# Side-chain preferences of a minibinder for a RelE/ParE family toxin

A phenylalanine lay at the centre of the site examined here, on a helical surface where leucines and an alanine were flanked by acidic side chains. The site belonged to a bacterial RelE/ParE family toxin of a type II toxin-antitoxin system, the target of an 89-residue minibinder. All structures and binding outcomes described here were computed predictions, and none was measured.

Target sequence: MRYRVSEEAEQDLDEIFLYWANRASLEAADRIIDRITERFWLVGEHPNAGKPAGNIARGVKCFPAGKYLIYYRNTRGGTDILHIFHGARDQRRALRAAMKRK

Starting binder sequence: SDERIVETIGENYKVAQNKSGKARLIAKDDEIKMSKKELEKLRKFLIKFLKKKLKKSKDPRRRRILRKLIEKAKKRKNPYVLVFLLEHV

Folding the sequences together gives this model.
């Protein structure tokens, strides 16, 4: 099963990298990014592994990677990685706003 | 100063390097707004710069990290990520 990473999710990854690189180290940031991106293969191969997040948008699921949540959607062409947000924040409102405004 | 200009990236950016090998980006503004051509030139310079550091490194852990950073430099589109790698390796 193939997966695709959206431009928005790529931006999220860069922001996560920069956050940890500035606050900890390049090594720590790289490790956190690897932990997240390793899960992309998993949700691509097992698209039902995540929890439904349909209250945010139709067909969206989320899967944990440490303290982060990977938001994704299944399509006929594979799995689309939509966003990666920190799970401890109230991110549902921000995510709904981002998806509705577009 | 102790720095020399080692690369020019379009008309808006320059790379400076000191005698210890540390590099930084010189920009006219605080905000980085690179064109596609400027970003690609920075990318090419950064990859070459990281490969030179890899050749000089003998520590296996350091070498592994540098190889990962080269791959990141090839893939990332955000200029702030590339500049961070340039300035902090």
């Amino acid at each position: 099963m193939r997966y695709r990473v959206s431009e928005e999710a790529e931006q999220d990854l860069d922001e996560i990298f920069l956050y940890w690189a500035n606050r900890a180290s390049l090594e720590a940031a790289d490790r956190i990014i690897d932990r997240i991106t390793e899960r992309f293969w998993l949700v691509g191969e097992h698209p039902n592994a995540g929890k439904p997040a349909g209250n945010i948008a139709r067909g969206v699921k989320c899967f944990p990677a440490g303290k982060y949540l990977i938001y994704y959607r299944n399509t006929r062409g594979g799995t689309d990685i939509l966003h990666i947000f920190h799970g401890a924040r109230d991110q549902r409102r921000a995510l709904r706003a981002a998806m509705k405004r577009k | 100063s102790d720095e020399r200009i080692v690369e020019t990236i379009g008309e808006n950016y320059k790379v400076a390097q000191n005698k210890s090998g540390k590099a930084r980006l010189i920009a006219k503004d605080d905000e980085i707004k690179m064109s596609k051509k400027e970003l690609e030139k920075l990318r090419k310079f950064l990859i070459k710069f990281l490969k030179k550091k890899l050749k000089k490194s003998k520590d296996p852990r350091r070498r592994r990290i540098l190889r990962k950073l080269i791959e990141k430099a090839k893939k990332r589109k955000n200029p702030y990520v590339l500049v961070f790698l340039l300035e902090h390796v």

In the starting model, the binder's second helix faced target F17, E27, D30 and D34. The following loop reached target E10 and D14, and the third helix covered target D14, F17, L18, A21, N22 and L26. Each mutant was made from, and compared with, the running best, initially the starting design.

(1) V81W and F84V altered the binder's third helix, where V81 had rested against target D14, F17 and L18, and F84 against target L18, A21, N22 and L26. In predicted binding, the mutant was severely impaired. The binder shifted, W81 lost F17, and V84 retained only L18. Moving bulk from one position to the other probably spoiled the fit, although the two effects could not be separated.

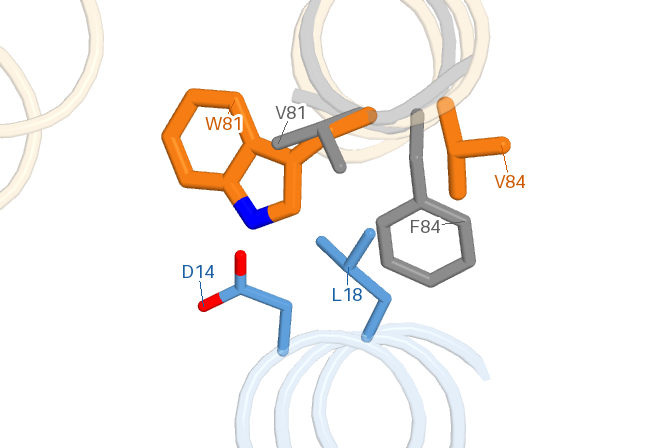
V81W and F84V near target D14 and L18, with the old binder laid onto the new pose, old side chains in gray, new ones in orange and target residues in blue. Only one of the repeated predictions is pictured each time, with dashes for its possible hydrogen bonds; the text follows the consensus of the predictions, so the two can differ.

(2) F84K replaced the binder's ring over target L18, A21, N22 and L26 with a flexible, charged chain. When binding was modelled, the result was a large loss relative to the running best. K84 kept L18 and A21 and hydrogen-bonded to N22, but no longer reached L26, which binder H88 now touched. The hydrogen bond apparently could not replace a broad nonpolar surface.

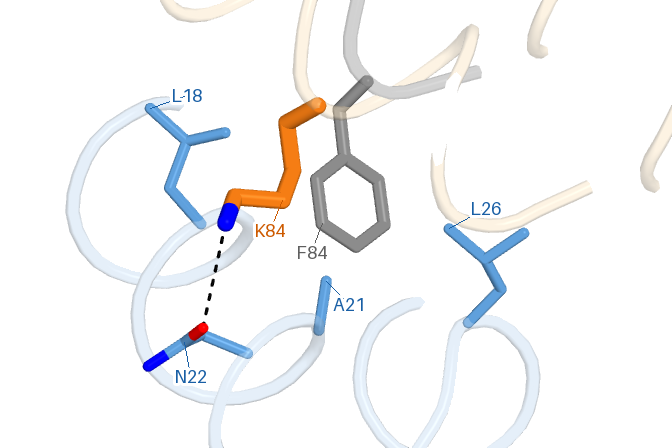
F84K with target L18, A21, N22 and L26.

(3) K68H and N78I changed a second-helix lysine that had formed salt bridges with target D30 and D34, and a loop asparagine that had leaned on target D14. With these mutations, the binder's engagement was expected to be greatly weakened. No reliable bound arrangement emerged. A shorter, mostly neutral histidine would poorly serve the aspartates, but the loop mutation may also have contributed.

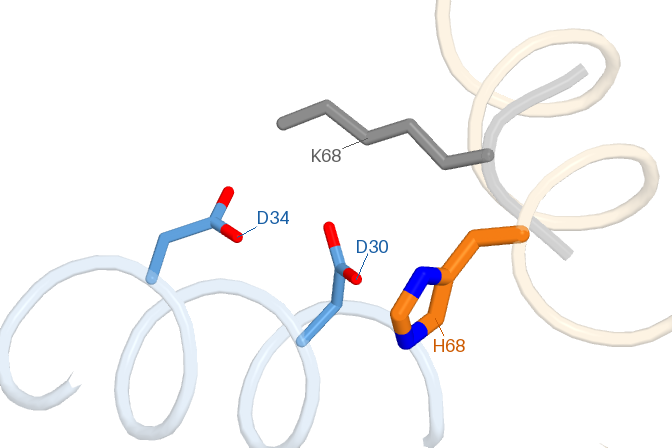
K68H with target D30 and D34.

(4) K72I affected the second helix, where the lysine had both lain against target F17 and paired with target D30. The predicted effect on affinity was strongly detrimental. I72 touched target F17 and L18 but could form no salt bridge. Although binder R64 paired with target D30 and D34, binder R76 released target E10, and binder R61 approached the like-charged target R31. Lysine probably suited this boundary by offering both a hydrocarbon stem and a charged tip.

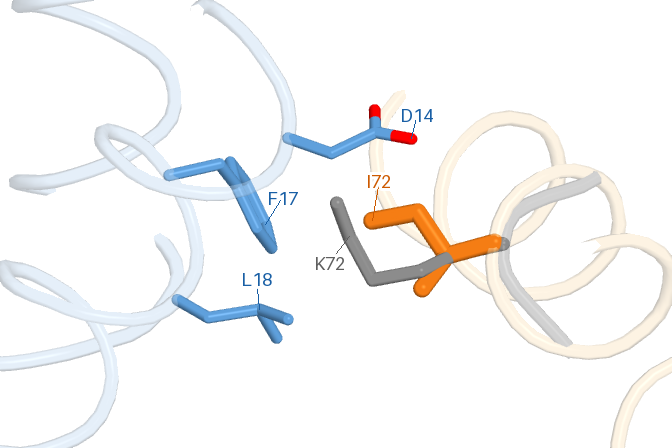
K72I with target D14, F17 and L18, the old binder laid onto the new pose.

(5) V81H put a polar ring in place of the binder valine that met target D14, F17 and L18. The mutant was predicted to engage the target far less strongly than the running best did. Its placement was too uncertain for contacts to be read. Histidine was plausibly too large, and perhaps too polar, for the space that valine had filled.

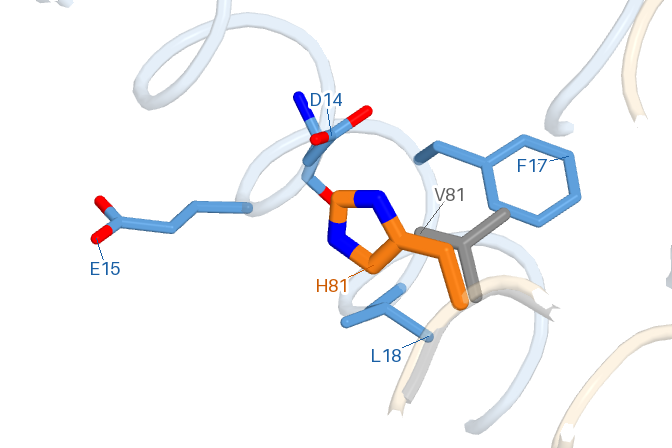
V81H with target D14, E15, F17 and L18.

(6) L85E and H88R introduced charges into the third helix, where L85 had contacted target F17 and H88 had only grazed target L26. In terms of computed binding, the mutant was much poorer, and it could not be positioned with confidence. A carboxylate beside F17, on an already acidic surface, was a likely liability, although the arginine's share remained unknown.

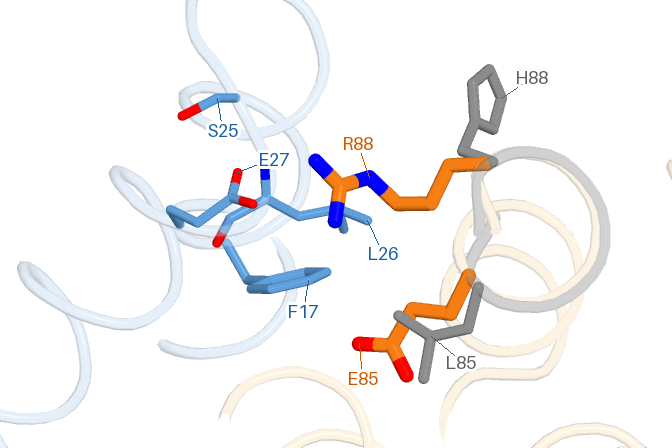
L85E and H88R with target F17, S25, L26 and E27.

(7) H88I placed a branched, nonpolar residue near the binder's C-terminus, where histidine had made marginal contact with target L26. Modelling of binding showed a large loss against the running best. No dependable complex was obtained, and the histidine's slight contact did not explain so large an effect.

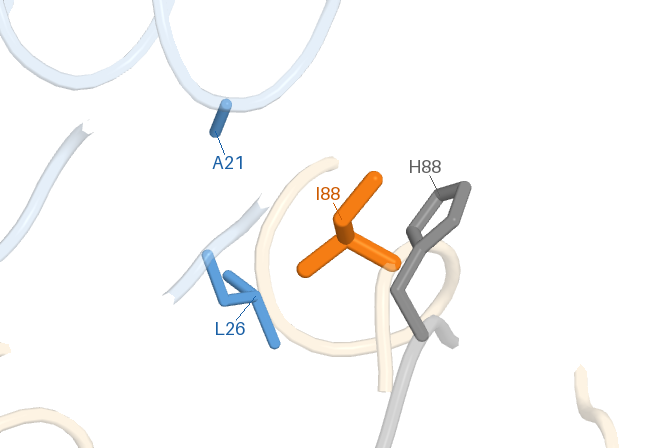
H88I with target A21 and L26.

(8) E7G and I65L combined a mutation in the binder's first strand, which had no stable target contact, with one in its second helix, where I65 had touched target E27. On taking both, the binder was expected to show enhanced engagement, and this mutant became the running best. L65 reached target L26, E27 and D30, binder K68 settled against D30, and G7 made no lasting contact. Leucine, branching farther from the backbone, may have fitted better, but neither mutation was tested alone.

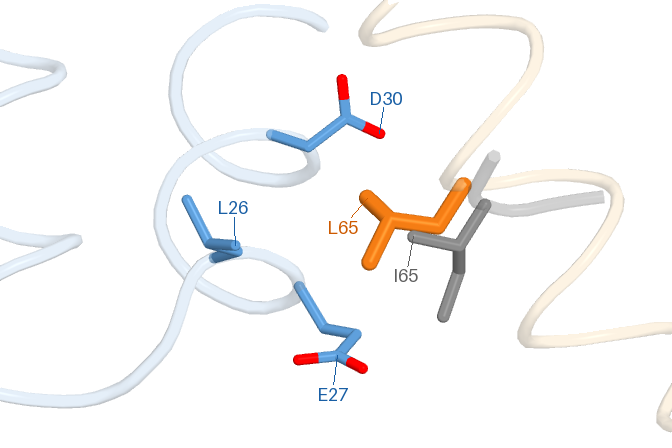
I65L with target L26, E27 and D30.

(9) L65I and F84H restored isoleucine where leucine had spanned target L26, E27 and D30, and altered the ring covering target L18, A21, N22 and L26. Their computed effect on affinity was highly detrimental. The binding geometry was left uncertain. Both mutations may have reduced nonpolar cover around L26, which the original side chains had shared.

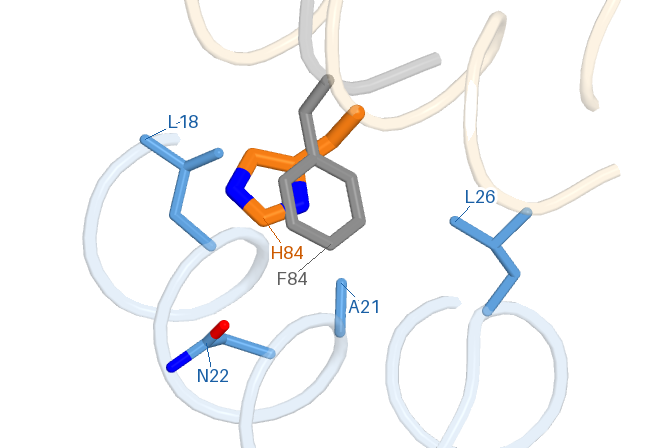
F84H with target L18, A21, N22 and L26.

(10) N78S shortened the binder loop residue that lay against target D14. In the prediction, this mutant engaged the target much more weakly than the running best. S78 made no persistent contact, binder V81 lost target F17 and L18, and binder R76 lost its hydrogen bond to the backbone of target E10. Asparagine therefore seemed to help seat both the loop and the adjoining helix.

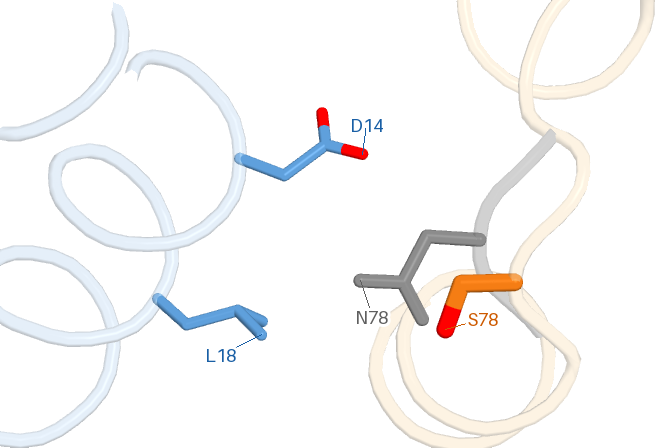
N78S with target D14 and L18.

(11) L85I exchanged the third-helix leucine on target F17 for its isomer. Predicted binding was improved, and the mutation joined E7G and I65L in the running best. I85 still met F17, while binder H88 closed onto target L26 and binder K72 regained the salt bridge with target D30 seen in the starting model. The altered branching probably let neighbouring side chains settle more favourably.

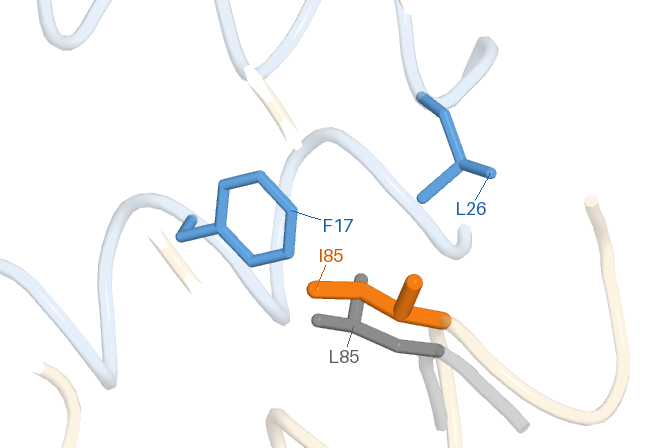
L85I with target F17 and L26.

(12) V81L added a carbon to the binder side chain lodged against target D14, F17 and L18. When binding was computed, the outcome fell far short of the running best. L81 kept the same partners, but binder K72 lost its salt bridge to target D30, R76 its hydrogen bond to target E10, and N78 its contact with target D14. Even modest extra bulk appeared to displace the surrounding interface.

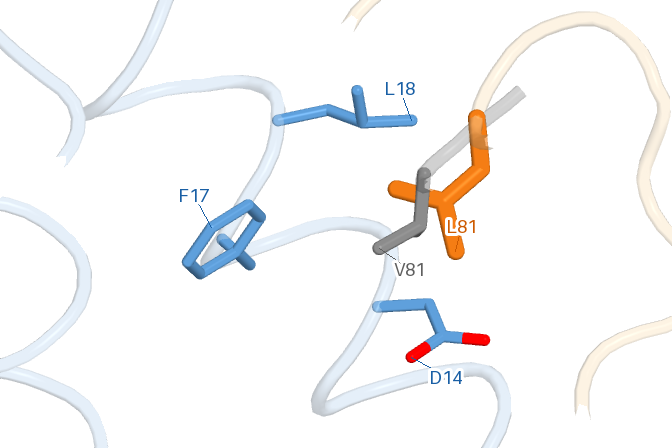
V81L with target D14, F17 and L18.

(13) L65K put a positive charge where the binder's leucine had covered target L26, E27 and D30. With this mutation, engagement was predicted to be badly impaired. K65 formed a salt bridge with E27 but left L26 and D30. Binder K68 also lost D30, and target L18 met binder Y80 in place of F84. The new ion pair seemingly did not repay the lost packing.

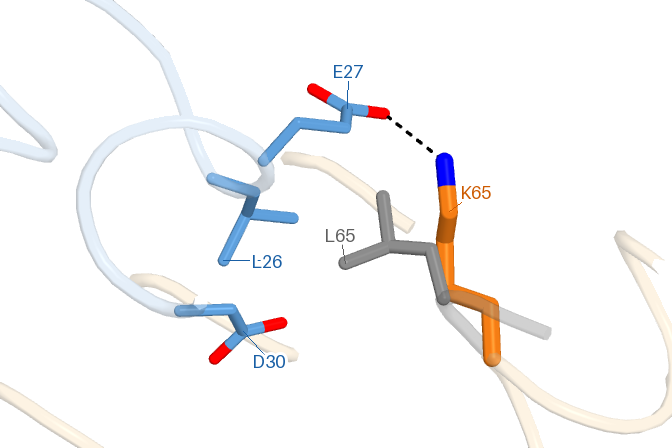
L65K with target L26, E27 and D30.

(14) K37E reversed a charge in the binder's first helix, at a position without sustained target contact. No appreciable effect on affinity was expected, and the mutation was not carried forward. E37 likewise stayed clear of the target, presumably too distant for its charge to matter.

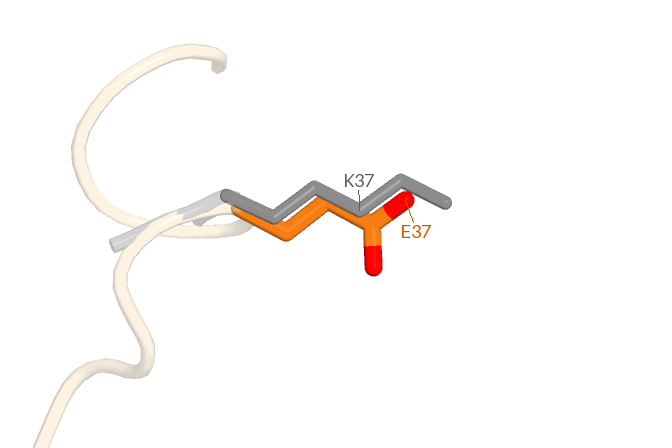
K37E, with no target residue close enough to be drawn.

(15) R76L and V81S replaced the loop arginine, which had paired with target E10 and D14 and hydrogen-bonded to the E10 backbone, and the valine on target D14, F17 and L18. The modelled mutant bound far less strongly than the running best. L76 merely rested on D14, S81 only brushed L18, and binder F84 lost L18. Lost charge pairing and reduced packing could each have contributed.

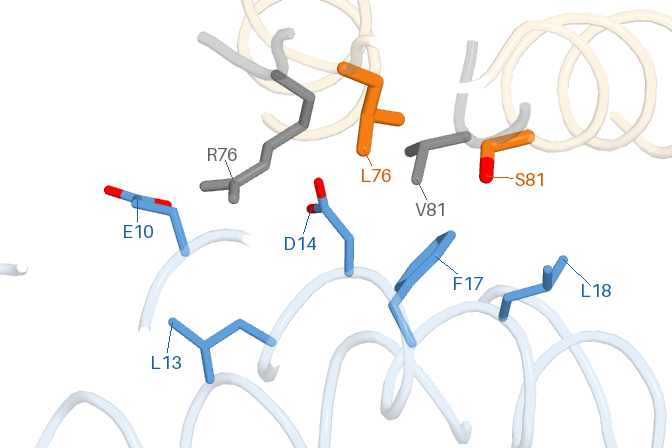
R76L and V81S with target E10, L13, D14, F17 and L18.

(16) V81W, now without an accompanying mutation, set a bulky indole at the binder position facing target D14, F17 and L18. As to predicted binding, the mutant was greatly impaired. W81 retained only L18, while binder K72 lost target F17, N78 lost target D14, and R76 lost its backbone hydrogen bond. As with leucine, crowding was the likely cause.

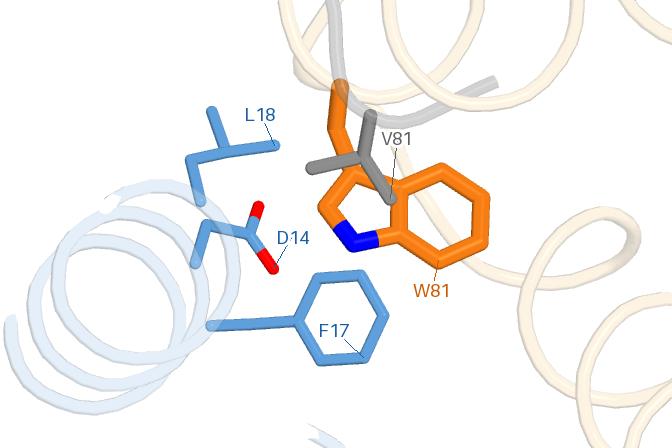
V81W with target D14, F17 and L18.

(17) R61F and L65I both lay in the second helix, where R61 by now formed a salt bridge with target E27, and L65 contacted target L26, E27 and D30. The binding prediction returned a large loss relative to the running best. F61 found no stable partner, and I65 kept E27 and D30 but missed L26. Either the missing charge or the shorter reach might have been responsible.

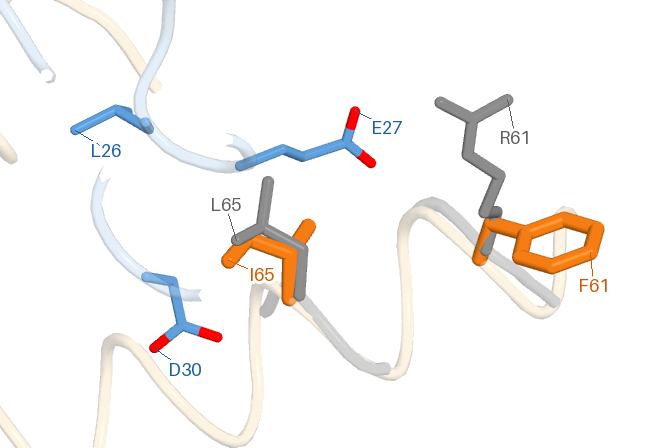
R61F and L65I with target L26, E27 and D30.

(18) K72Q and F84N substituted neutral amides for the binder lysine on target F17 and D30 and the phenylalanine on target L18, A21, N22 and L26. A binder carrying both was expected to engage far more weakly. Q72 scarcely reached its former partners, and N84 kept L18 and hydrogen-bonded to N22. Binder N78 gained a hydrogen bond to target D14, but R76 released target E10. As with F84K, new hydrogen bonds seemed insufficient compensation, though here the two mutations were confounded.

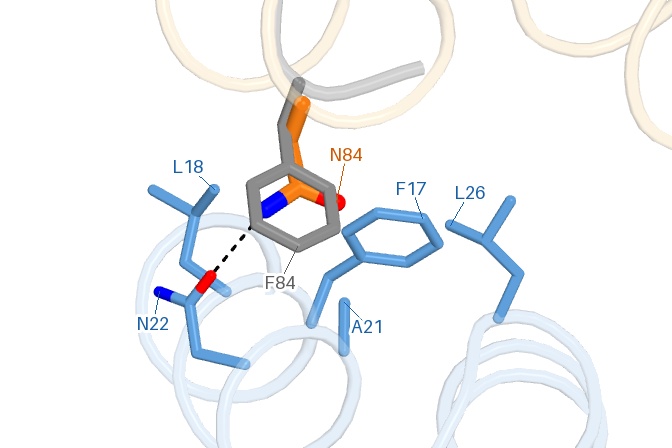
F84N with target F17, L18, A21, N22 and L26.

The best design overall was mutant 11, which carried E7G, I65L and L85I. It was predicted to bind far better than the starting design, and its interface was modelled with confidence.

Final binder sequence: SDERIVGTIGENYKVAQNKSGKARLIAKDDEIKMSKKELEKLRKFLIKFLKKKLKKSKDPRRRRLLRKLIEKAKKRKNPYVLVFILEHV

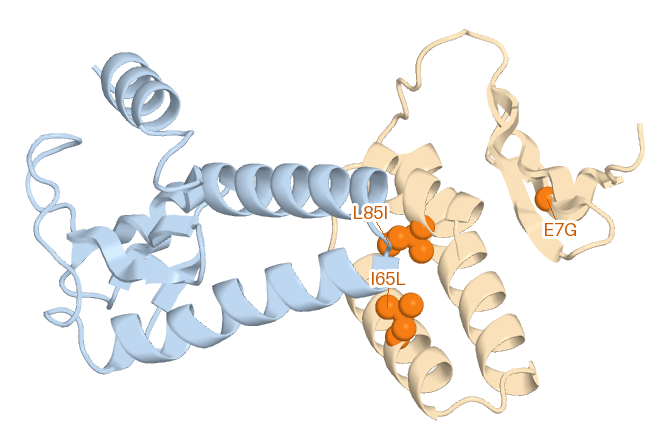
The final complex, with the target in pale blue, the binder in pale orange and the side chains that differ from the start as orange spheres.

Taken together, the predictions favoured a closely fitted nonpolar centre over target F17, L18 and L26. On the binder, this meant a compact valine at 81, a broad phenylalanine at 84 and isoleucine in preference to leucine at 85. Leucine was favoured at 65, although its comparisons with isoleucine always involved a second mutation. Around this centre, the preferred binder met the target's acidic residues with positive charge: R61 for E27, K68 for D30 and D34, K72 for D30, and R76 for E10 and D14. Of these basic residues, only K72 was tested alone. Binder N78 and H88 were also worth retaining despite their modest contacts.

The predictions argued against enlarging binder position 81, shortening 78, removing the charge at 72, or placing lysine at 65 or 84. Even on this acidic surface, a new salt bridge or hydrogen bond was not favoured when it came at the expense of nonpolar fit.